Student: An exposed valine sits on a helix among charged side chains, in a DUF465 domain-containing protein from Bacillota. An antibody Fv is designed against that site.

Target: MDNQLYNQIKAVHEQYIKEQNRLEDEIDRLRREIVCLDNEDEIEALNKLVRIDDIKRKMVVEFIHSLDKIVEQ

Starting design: VH: QVQLQQSGPRLVRPSQTLSLTCAISGDSVSNGELLWSWIRQSPSRGLEWLGRTAYFSTWVNEYAVSVKSRITVNPDTSRNQFTLQLNSVTPEDTALYYCARSNIDESPVAFDYWGQGTLVTVSS VL: QSALTQPASVSGSPGQSITISCTGTSSLLGEKSVVTWYQQHPDKAPKVLLYYVSKRPSGVSSRFSGSKSGNTASLTISGLQAEDQADYHCSSRYGSDLLVFGGGTKLTVL

The two are predicted to dock like this:
Amino acid sequence: MDNQLYNQIKAVHEQYIKEQNRLEDEIDRLRREIVCLDNEDEIEALNKLVRIDDIKRKMVVEFIHSLDKIVEQ
Amino acid sequence: QVQLQQSGPRLVRPSQTLSLTCAISGDSVSNGELLWSWIRQSPSRGLEWLGRTAYFSTWVNEYAVSVKSRITVNPDTSRNQFTLQLNSVTPEDTALYYCARSNIDESPVAFDYWGQGTLVTVSS
Amino acid sequence: QSALTQPASVSGSPGQSITISCTGTSSLLGEKSVVTWYQQHPDKAPKVLLYYVSKRPSGVSSRFSGSKSGNTASLTISGLQAEDQADYHCSSRYGSDLLVFGGGTKLTVL
């Protein structure tokens, strides 16, 4: 693998790490809101958004893991 | 299997600080899905929620309005536990104290696991 | 004093159905409020029976059901059994820093 291709793969790997961090921050923001609510419908609505973001986060983590094998070092 | 194990003194003198510990097994105190609460029970006032801690990238605490000026709940990730500190106690703080868990993804206010309870007497 | 009012005691015979009420303000028990019911046997911690008014956790018998109408939540126990003899507590939330429990109801199985 030439250095140009390796650097492009490494840049994609870094962008997925940023996306993982963005999703984790959004989940935390939603949970901070949920713990202040006292209405079932509002809590359920935000918990659905947390579940969607958590699914996306798990997929991003799996993809980062696959890229780790390429960019190890 | 989740277990909450309580420890701490059972007799505290007025004006002193009540301190109790809740050790967690089967979960992590820093699990962002979980809230960790202290609840007490007395014959005169029944069940009372005192406060909680939760981990959402930083520790976020909430305390009952009635005790907010005297209470601290402290997590300890290295020992996987959380503590209650209640300052300036009076005999009215005599109660059976519980730690309890809730899962934010189900209900942040439904306590599905409880410690065994610690009866604390505040007396001279 | 608790803002959630429960009867001090109720009784029933094995096989019957009984209902325990929990009454409060519209801020605590109005439409879509969060209501939790607990069972507490002597010398034991409370156990969740229902959350969000009527949802049963895994492992809780379908003999326990819940409803809410106006500012009153209700726990119904059908097919009453001796082991149902316990204290029952309702709870609800008002704002971020207040969770309120009812005074509790002692159920006696005759």

How should I read each step?

Tutor: All effects on binding are estimated from modeled structures, with no experimental test. HC and LC mark the binder's heavy and light chains, each numbered sequentially. Every step is compared with the parent, the best design so far.

Student: The first step is HC F56Y/P108Y. HC F56, in CDR-H2, lies against target D28, R31, R32 and V35; HC P108, in CDR-H3, meets target I43. Does the variant retain less affinity than the parent?

Tutor: Yes, far less is predicted, and no reliable pose emerges. The added hydroxyl or the bulky replacement for proline may fit poorly.

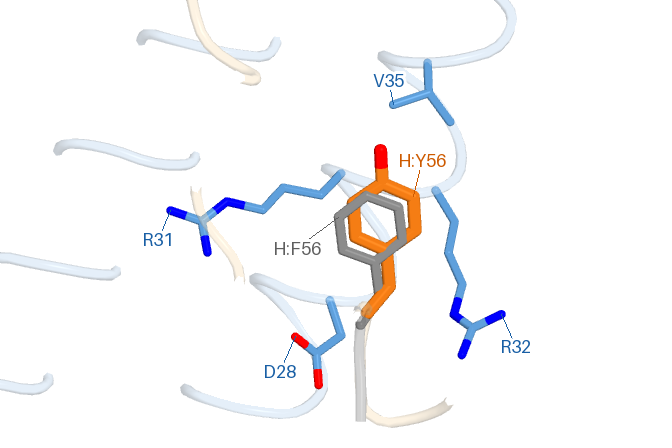
HC F56Y overlaid on the parent's pose, with the old side chain gray, the new one orange, and target D28, R31, R32 and V35 blue. Each close-up shows one of several predicted models, with close polar atoms joined by dashes; some don't hold up in repeat predictions, and the text doesn't count them.

Student: HC E33 grazes target R31. True or false: HC E33H/F56G makes a weaker binder.

Tutor: True, much weaker in the prediction, with no dependable placement. Glycine removes the ring covering the helix, a plausible cause, though histidine may contribute.

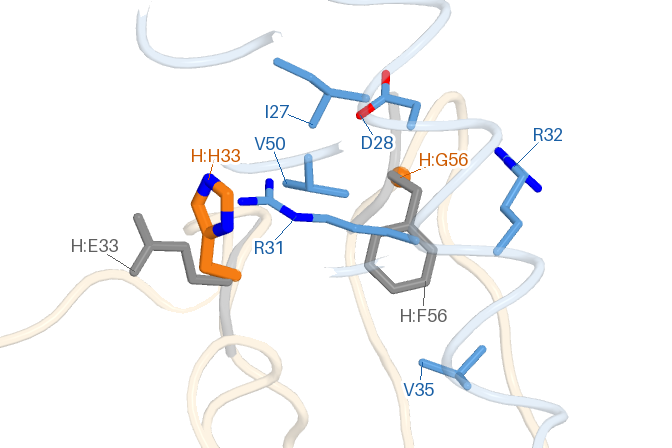
HC E33H/F56G overlaid on the parent's pose, near target D28, R31, R32 and V35.

Student: The HC D105 backbone hydrogen-bonds to target R51. What is the expected affinity change for HC F56A/D105N?

Tutor: A large decrease, again with an uncertain pose. Alanine's methyl probably cannot replace a phenyl ring, but a negative charge disappears too.

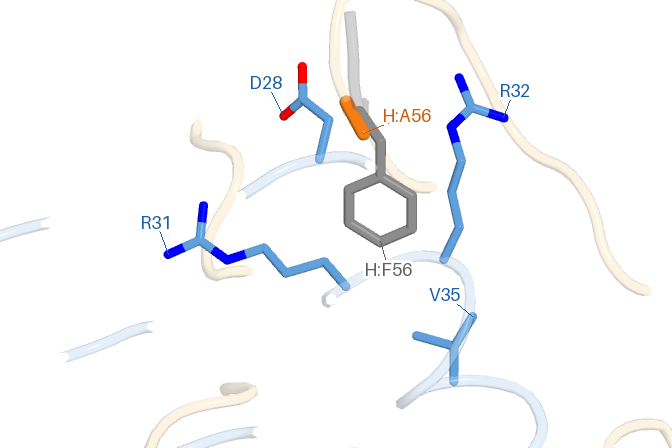
HC F56A overlaid on the parent's pose, near target D28, R31, R32 and V35.

Student: HC L35, in CDR-H1, touches target V35. Does HC L35I/D105E retain less affinity?

Tutor: No, it is predicted to hold more and becomes the parent. Isoleucine still meets target V35, whose backbone gains a hydrogen bond from HC R52. The glutamate only brushes target N47 and R51, so a better fit around the valine may be responsible.

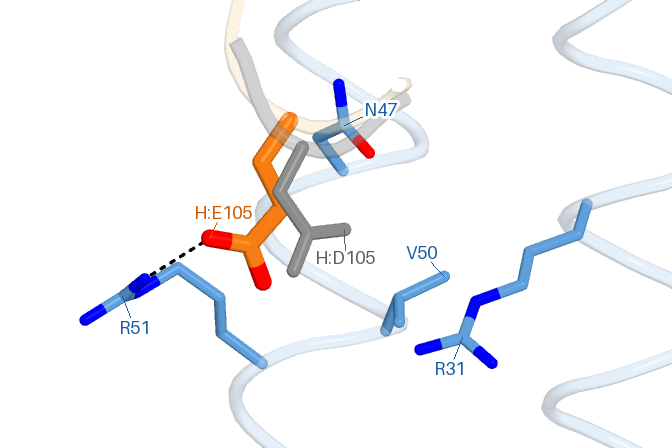
HC D105E beside target R31, N47, V50 and R51.

Student: HC S57 hydrogen-bonds to target D28, while HC V109, in CDR-H3, has no lasting contact. True or false: HC S57G/V109H weakens binding.

Tutor: False, modeled binding strengthens, and both mutations carry forward. Glycine bonds to target D28 through its backbone, and histidine bonds to the target L37 backbone. LC R93 shifts a bond from target V35 to C36, and HC T58 releases target R32. The new histidine anchor plausibly helps, though neither mutation is tested alone.

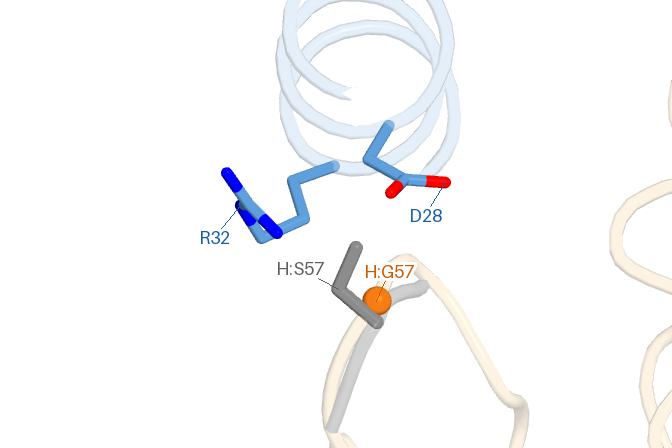
HC S57G beside target D28 and R32.

Student: HC G57T/LC S33N replaces that glycine and a CDR-L1 serine that skims target D38. What affinity change is expected?

Tutor: A decrease. Threonine keeps the backbone bond to target D28 and adds a side-chain bond, while asparagine still skims target D38. The contacts don't explain the loss.

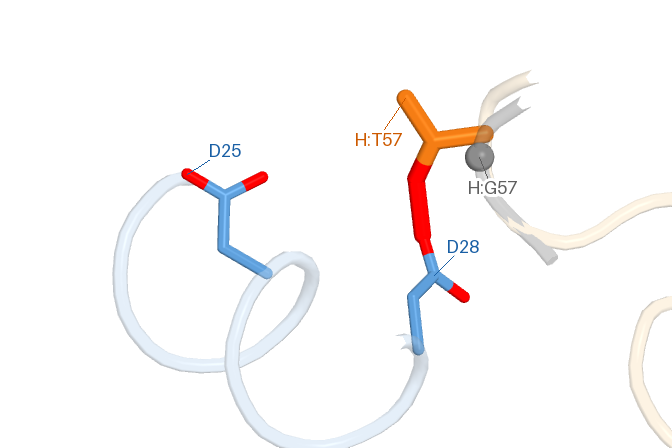
HC G57T beside target D25 and D28.

Student: LC V34 rests on target D38, and LC Y52, in CDR-L2, on target E40. Does LC V34N/Y52N retain less affinity?

Tutor: Yes, less is predicted. Both asparagines touch target E40, and LC N34 bonds to the target D38 backbone, but LC R93 leaves target C36. Small amides may replace the valine and aromatic surfaces poorly.

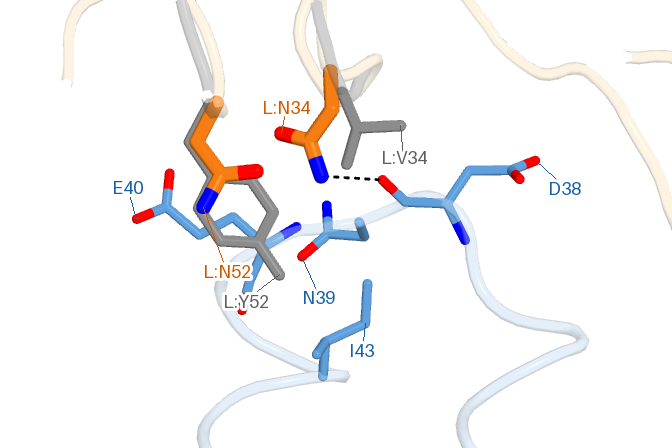
LC V34N/Y52N beside target D38, N39, E40 and I43.

Student: HC V60, in CDR-H2, leans on target R32; LC D97, in CDR-L3, has no stable contact. True or false: HC V60E/LC D97N weakens binding.

Tutor: False, computed binding is stronger, making this the parent. Glutamate keeps the packing and adds a salt bridge to target R32, the likeliest reason, since LC N97 stays unengaged. Elsewhere, the HC E105 backbone bonds to target N47, and HC F56 slips off target D28.

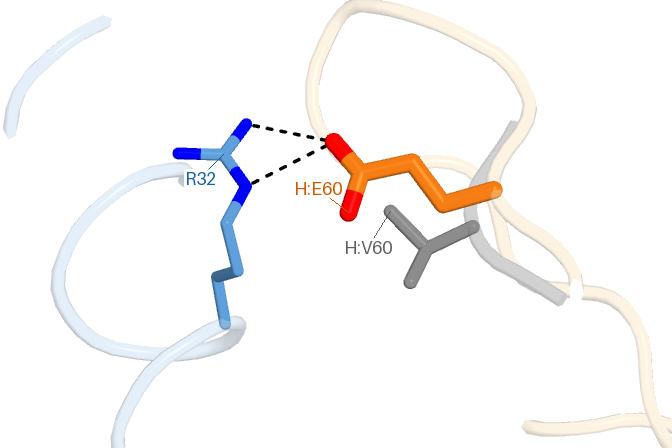
HC V60E beside target R32.

Student: In this parent, LC K32 forms a salt bridge with target D38, and LC Y52 covers target E40 and I43. What is expected for LC K32R/Y52N?

Tutor: A large drop in predicted affinity. Arginine contacts target N39 and E40 instead, asparagine hardly reaches E40, and LC S33 loses bonds to that loop. Keeping the positive charge seems insufficient when its shape changes and the tyrosine goes.

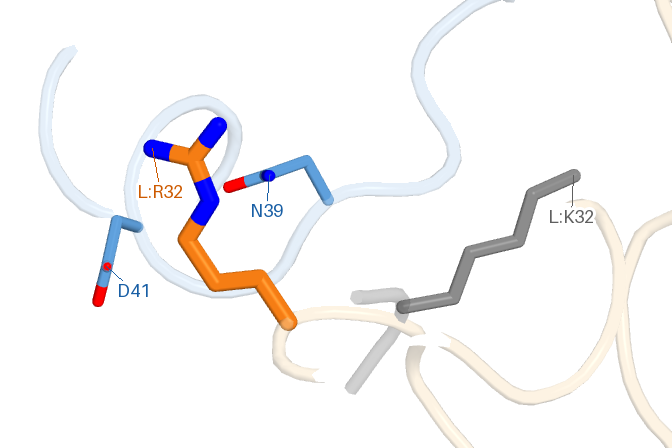
LC K32R near target N39 and D41, with the parent overlaid on the new pose.

Student: HC F56 now covers target R31, R32 and V35, and LC G95 has no steady partner. Does HC F56D/LC G95K retain less affinity?

Tutor: Yes, far less in the model. Aspartate pairs with target R32, but HC E60 loses its bridge there, and lysine finds no partner. The design apparently gives up the ring's packing merely to exchange salt bridges.

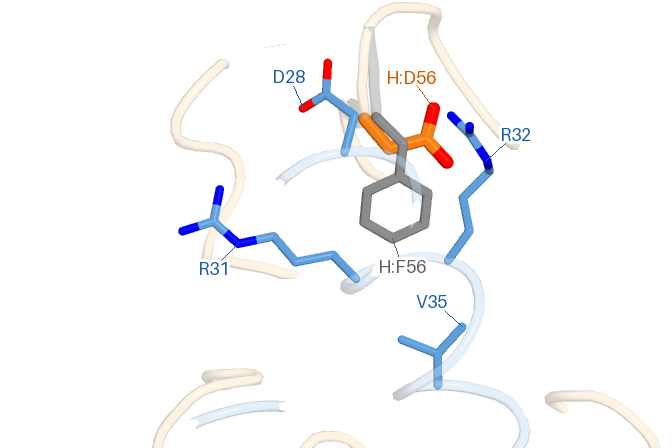
HC F56D beside target D28, R31, R32 and V35.

Student: HC E60V/P108G replaces the glutamate paired with target R32 and the proline against target I43. True or false: binding weakens.

Tutor: True, it is predicted to weaken. Valine touches target R32 without a charge pair, and glycine loses target I43. Either could matter, as could a floppier CDR-H3.

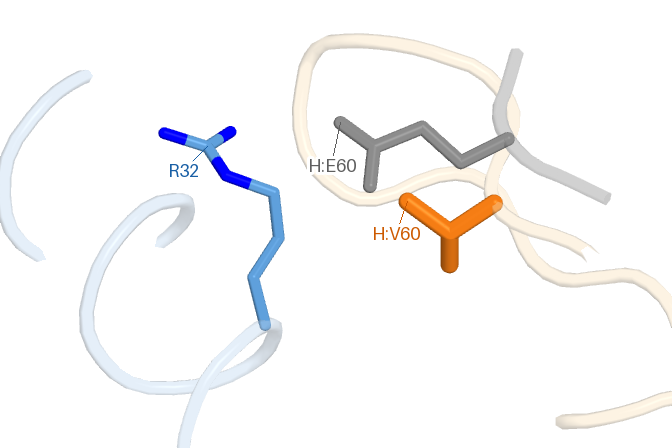
HC E60V beside target R32.

Student: HC H109 touches target V35 and bonds to the target L37 backbone. What affinity change is expected for HC E60A/H109T?

Tutor: A decrease. Neither shorter side chain keeps a steady contact, and the bridge from LC K32 to target D38 also goes. Both replacements probably lack the reach.

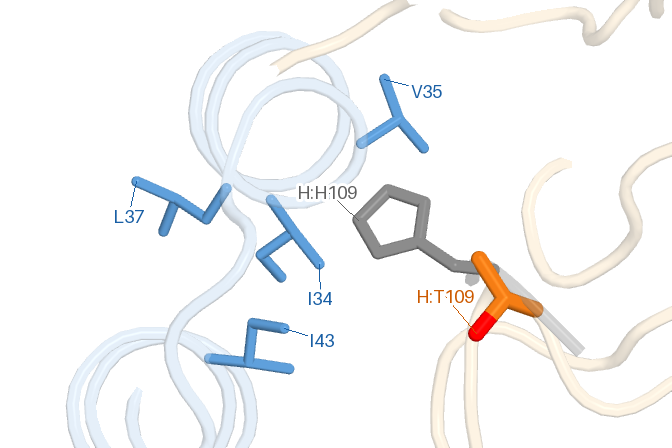
HC H109T beside target I34, V35, L37 and I43.

Student: HC G57 bonds to target D28, while LC V34 nestles against target D38, bonding backbone to backbone. Does HC G57S/LC V34I retain less affinity?

Tutor: Yes, much less by prediction. Serine still bonds to target D28, but isoleucine moves to target N39, and LC K32 and S33 lose their bonds to target D38. An extra methyl may push CDR-L1 out of register, though the serine could share the blame.

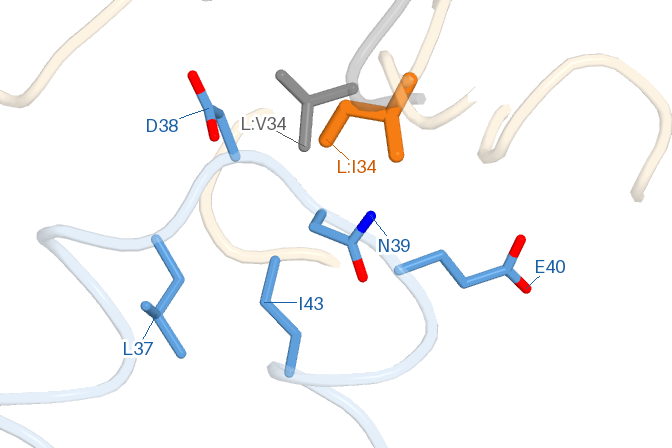
LC V34I beside target L37, D38, N39, E40 and I43.

Student: HC I104, in CDR-H3, sits against target R31, I34 and V35, with a backbone bond to N47. LC S33 hydrogen-bonds along target D38 to E40. True or false: HC I104R/LC S33Y weakens binding.

Tutor: True, modeled binding falls sharply, leaving no trustworthy pose. A charge on a greasy patch or a ring in a snug loop could each be disruptive.

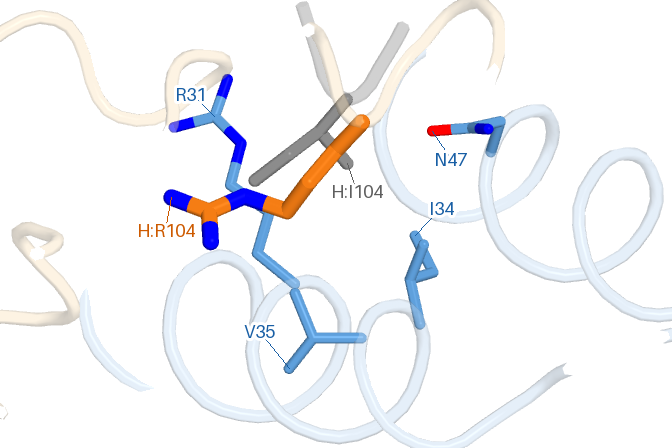
HC I104R beside target R31, I34, V35 and N47.

Student: HC E105 forms a salt bridge with target R51, and HC F56 covers the helix. What affinity change is expected for HC F56T/E105Q?

Tutor: A large decrease. Threonine keeps target R31 and R32 but misses V35. Glutamine hydrogen-bonds to target N47 and R51 without pairing charges, and HC E60 loses its bridge. A new bridge from HC E33 to target R31 apparently cannot compensate.

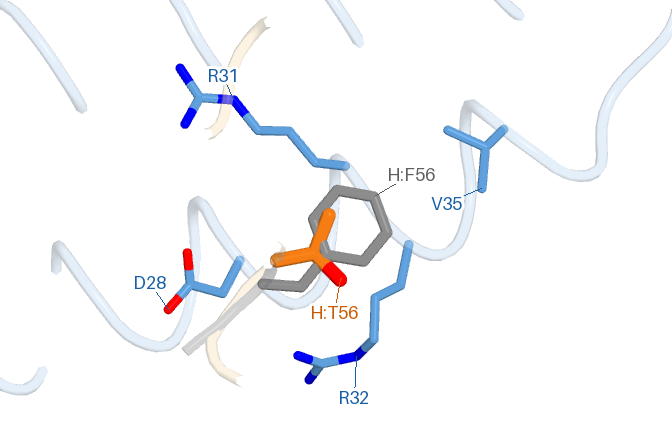
HC F56T beside target D28, R31, R32 and V35.

Student: HC H109E/LC S96A changes the histidine at target V35 and L37, plus a CDR-L3 serine now without stable contact. Does it retain less affinity?

Tutor: Yes, far less is predicted, and the placement is unresolved. Ionized glutamate cannot donate a hydrogen bond as histidine can, and the acidic stretch around target D38 may repel it.

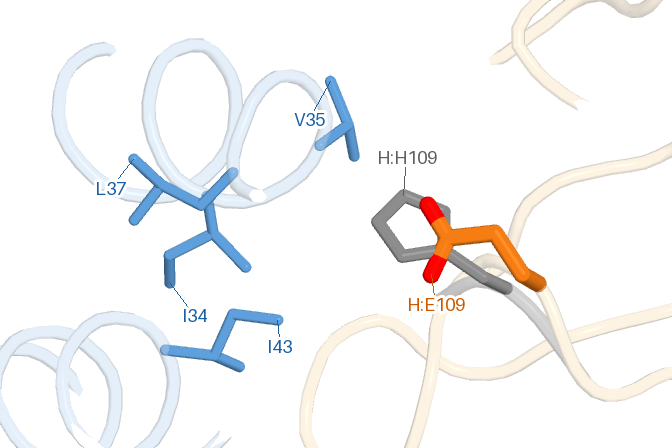
HC H109E overlaid on the parent's pose, near target I34, V35, L37 and I43.

Student: Which design comes out best?

Tutor: The one carrying HC L35I/S57G/V60E/D105E/V109H and LC D97N, predicted to bind far better than the start.

Final design: VH: QVQLQQSGPRLVRPSQTLSLTCAISGDSVSNGELIWSWIRQSPSRGLEWLGRTAYFGTWENEYAVSVKSRITVNPDTSRNQFTLQLNSVTPEDTALYYCARSNIEESPHAFDYWGQGTLVTVSS VL: QSALTQPASVSGSPGQSITISCTGTSSLLGEKSVVTWYQQHPDKAPKVLLYYVSKRPSGVSSRFSGSKSGNTASLTISGLQAEDQADYHCSSRYGSNLLVFGGGTKLTVL

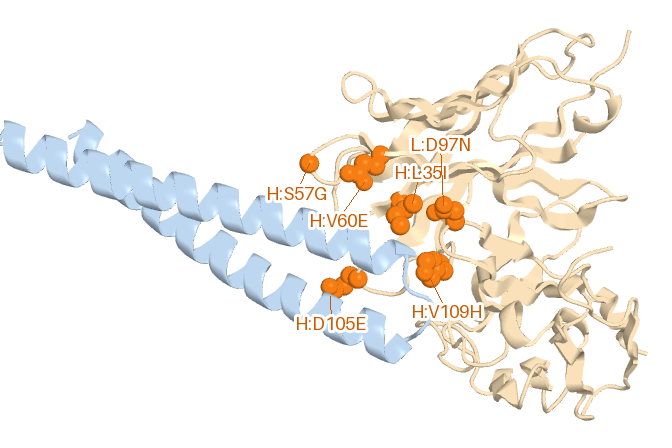
The final complex, with the target pale blue, the binder pale orange and side chains that differ from the start as orange spheres.

Student: So what does this target want from a binder?

Tutor: The mutations come in pairs, so individual preferences are inferences. The predictions favor hydrophobic cover around target V35, from phenylalanine at HC 56 and isoleucines at HC 35 and 104. Around that core, they favor glutamates at HC 60 and 105 for target R32 and R51, glycine at HC 57, proline at HC 108 against target I43, and histidine at HC 109 for the target L37 backbone. The target's D38 to E40 stretch suits lysine at LC 32, compact serine and valine at LC 33 and 34, and tyrosine at LC 52.

They disfavor replacing HC F56, even with tyrosine, putting arginine at HC 104 or an acid at HC 109, enlarging those CDR-L1 residues, and trading close packing for extra polar contacts.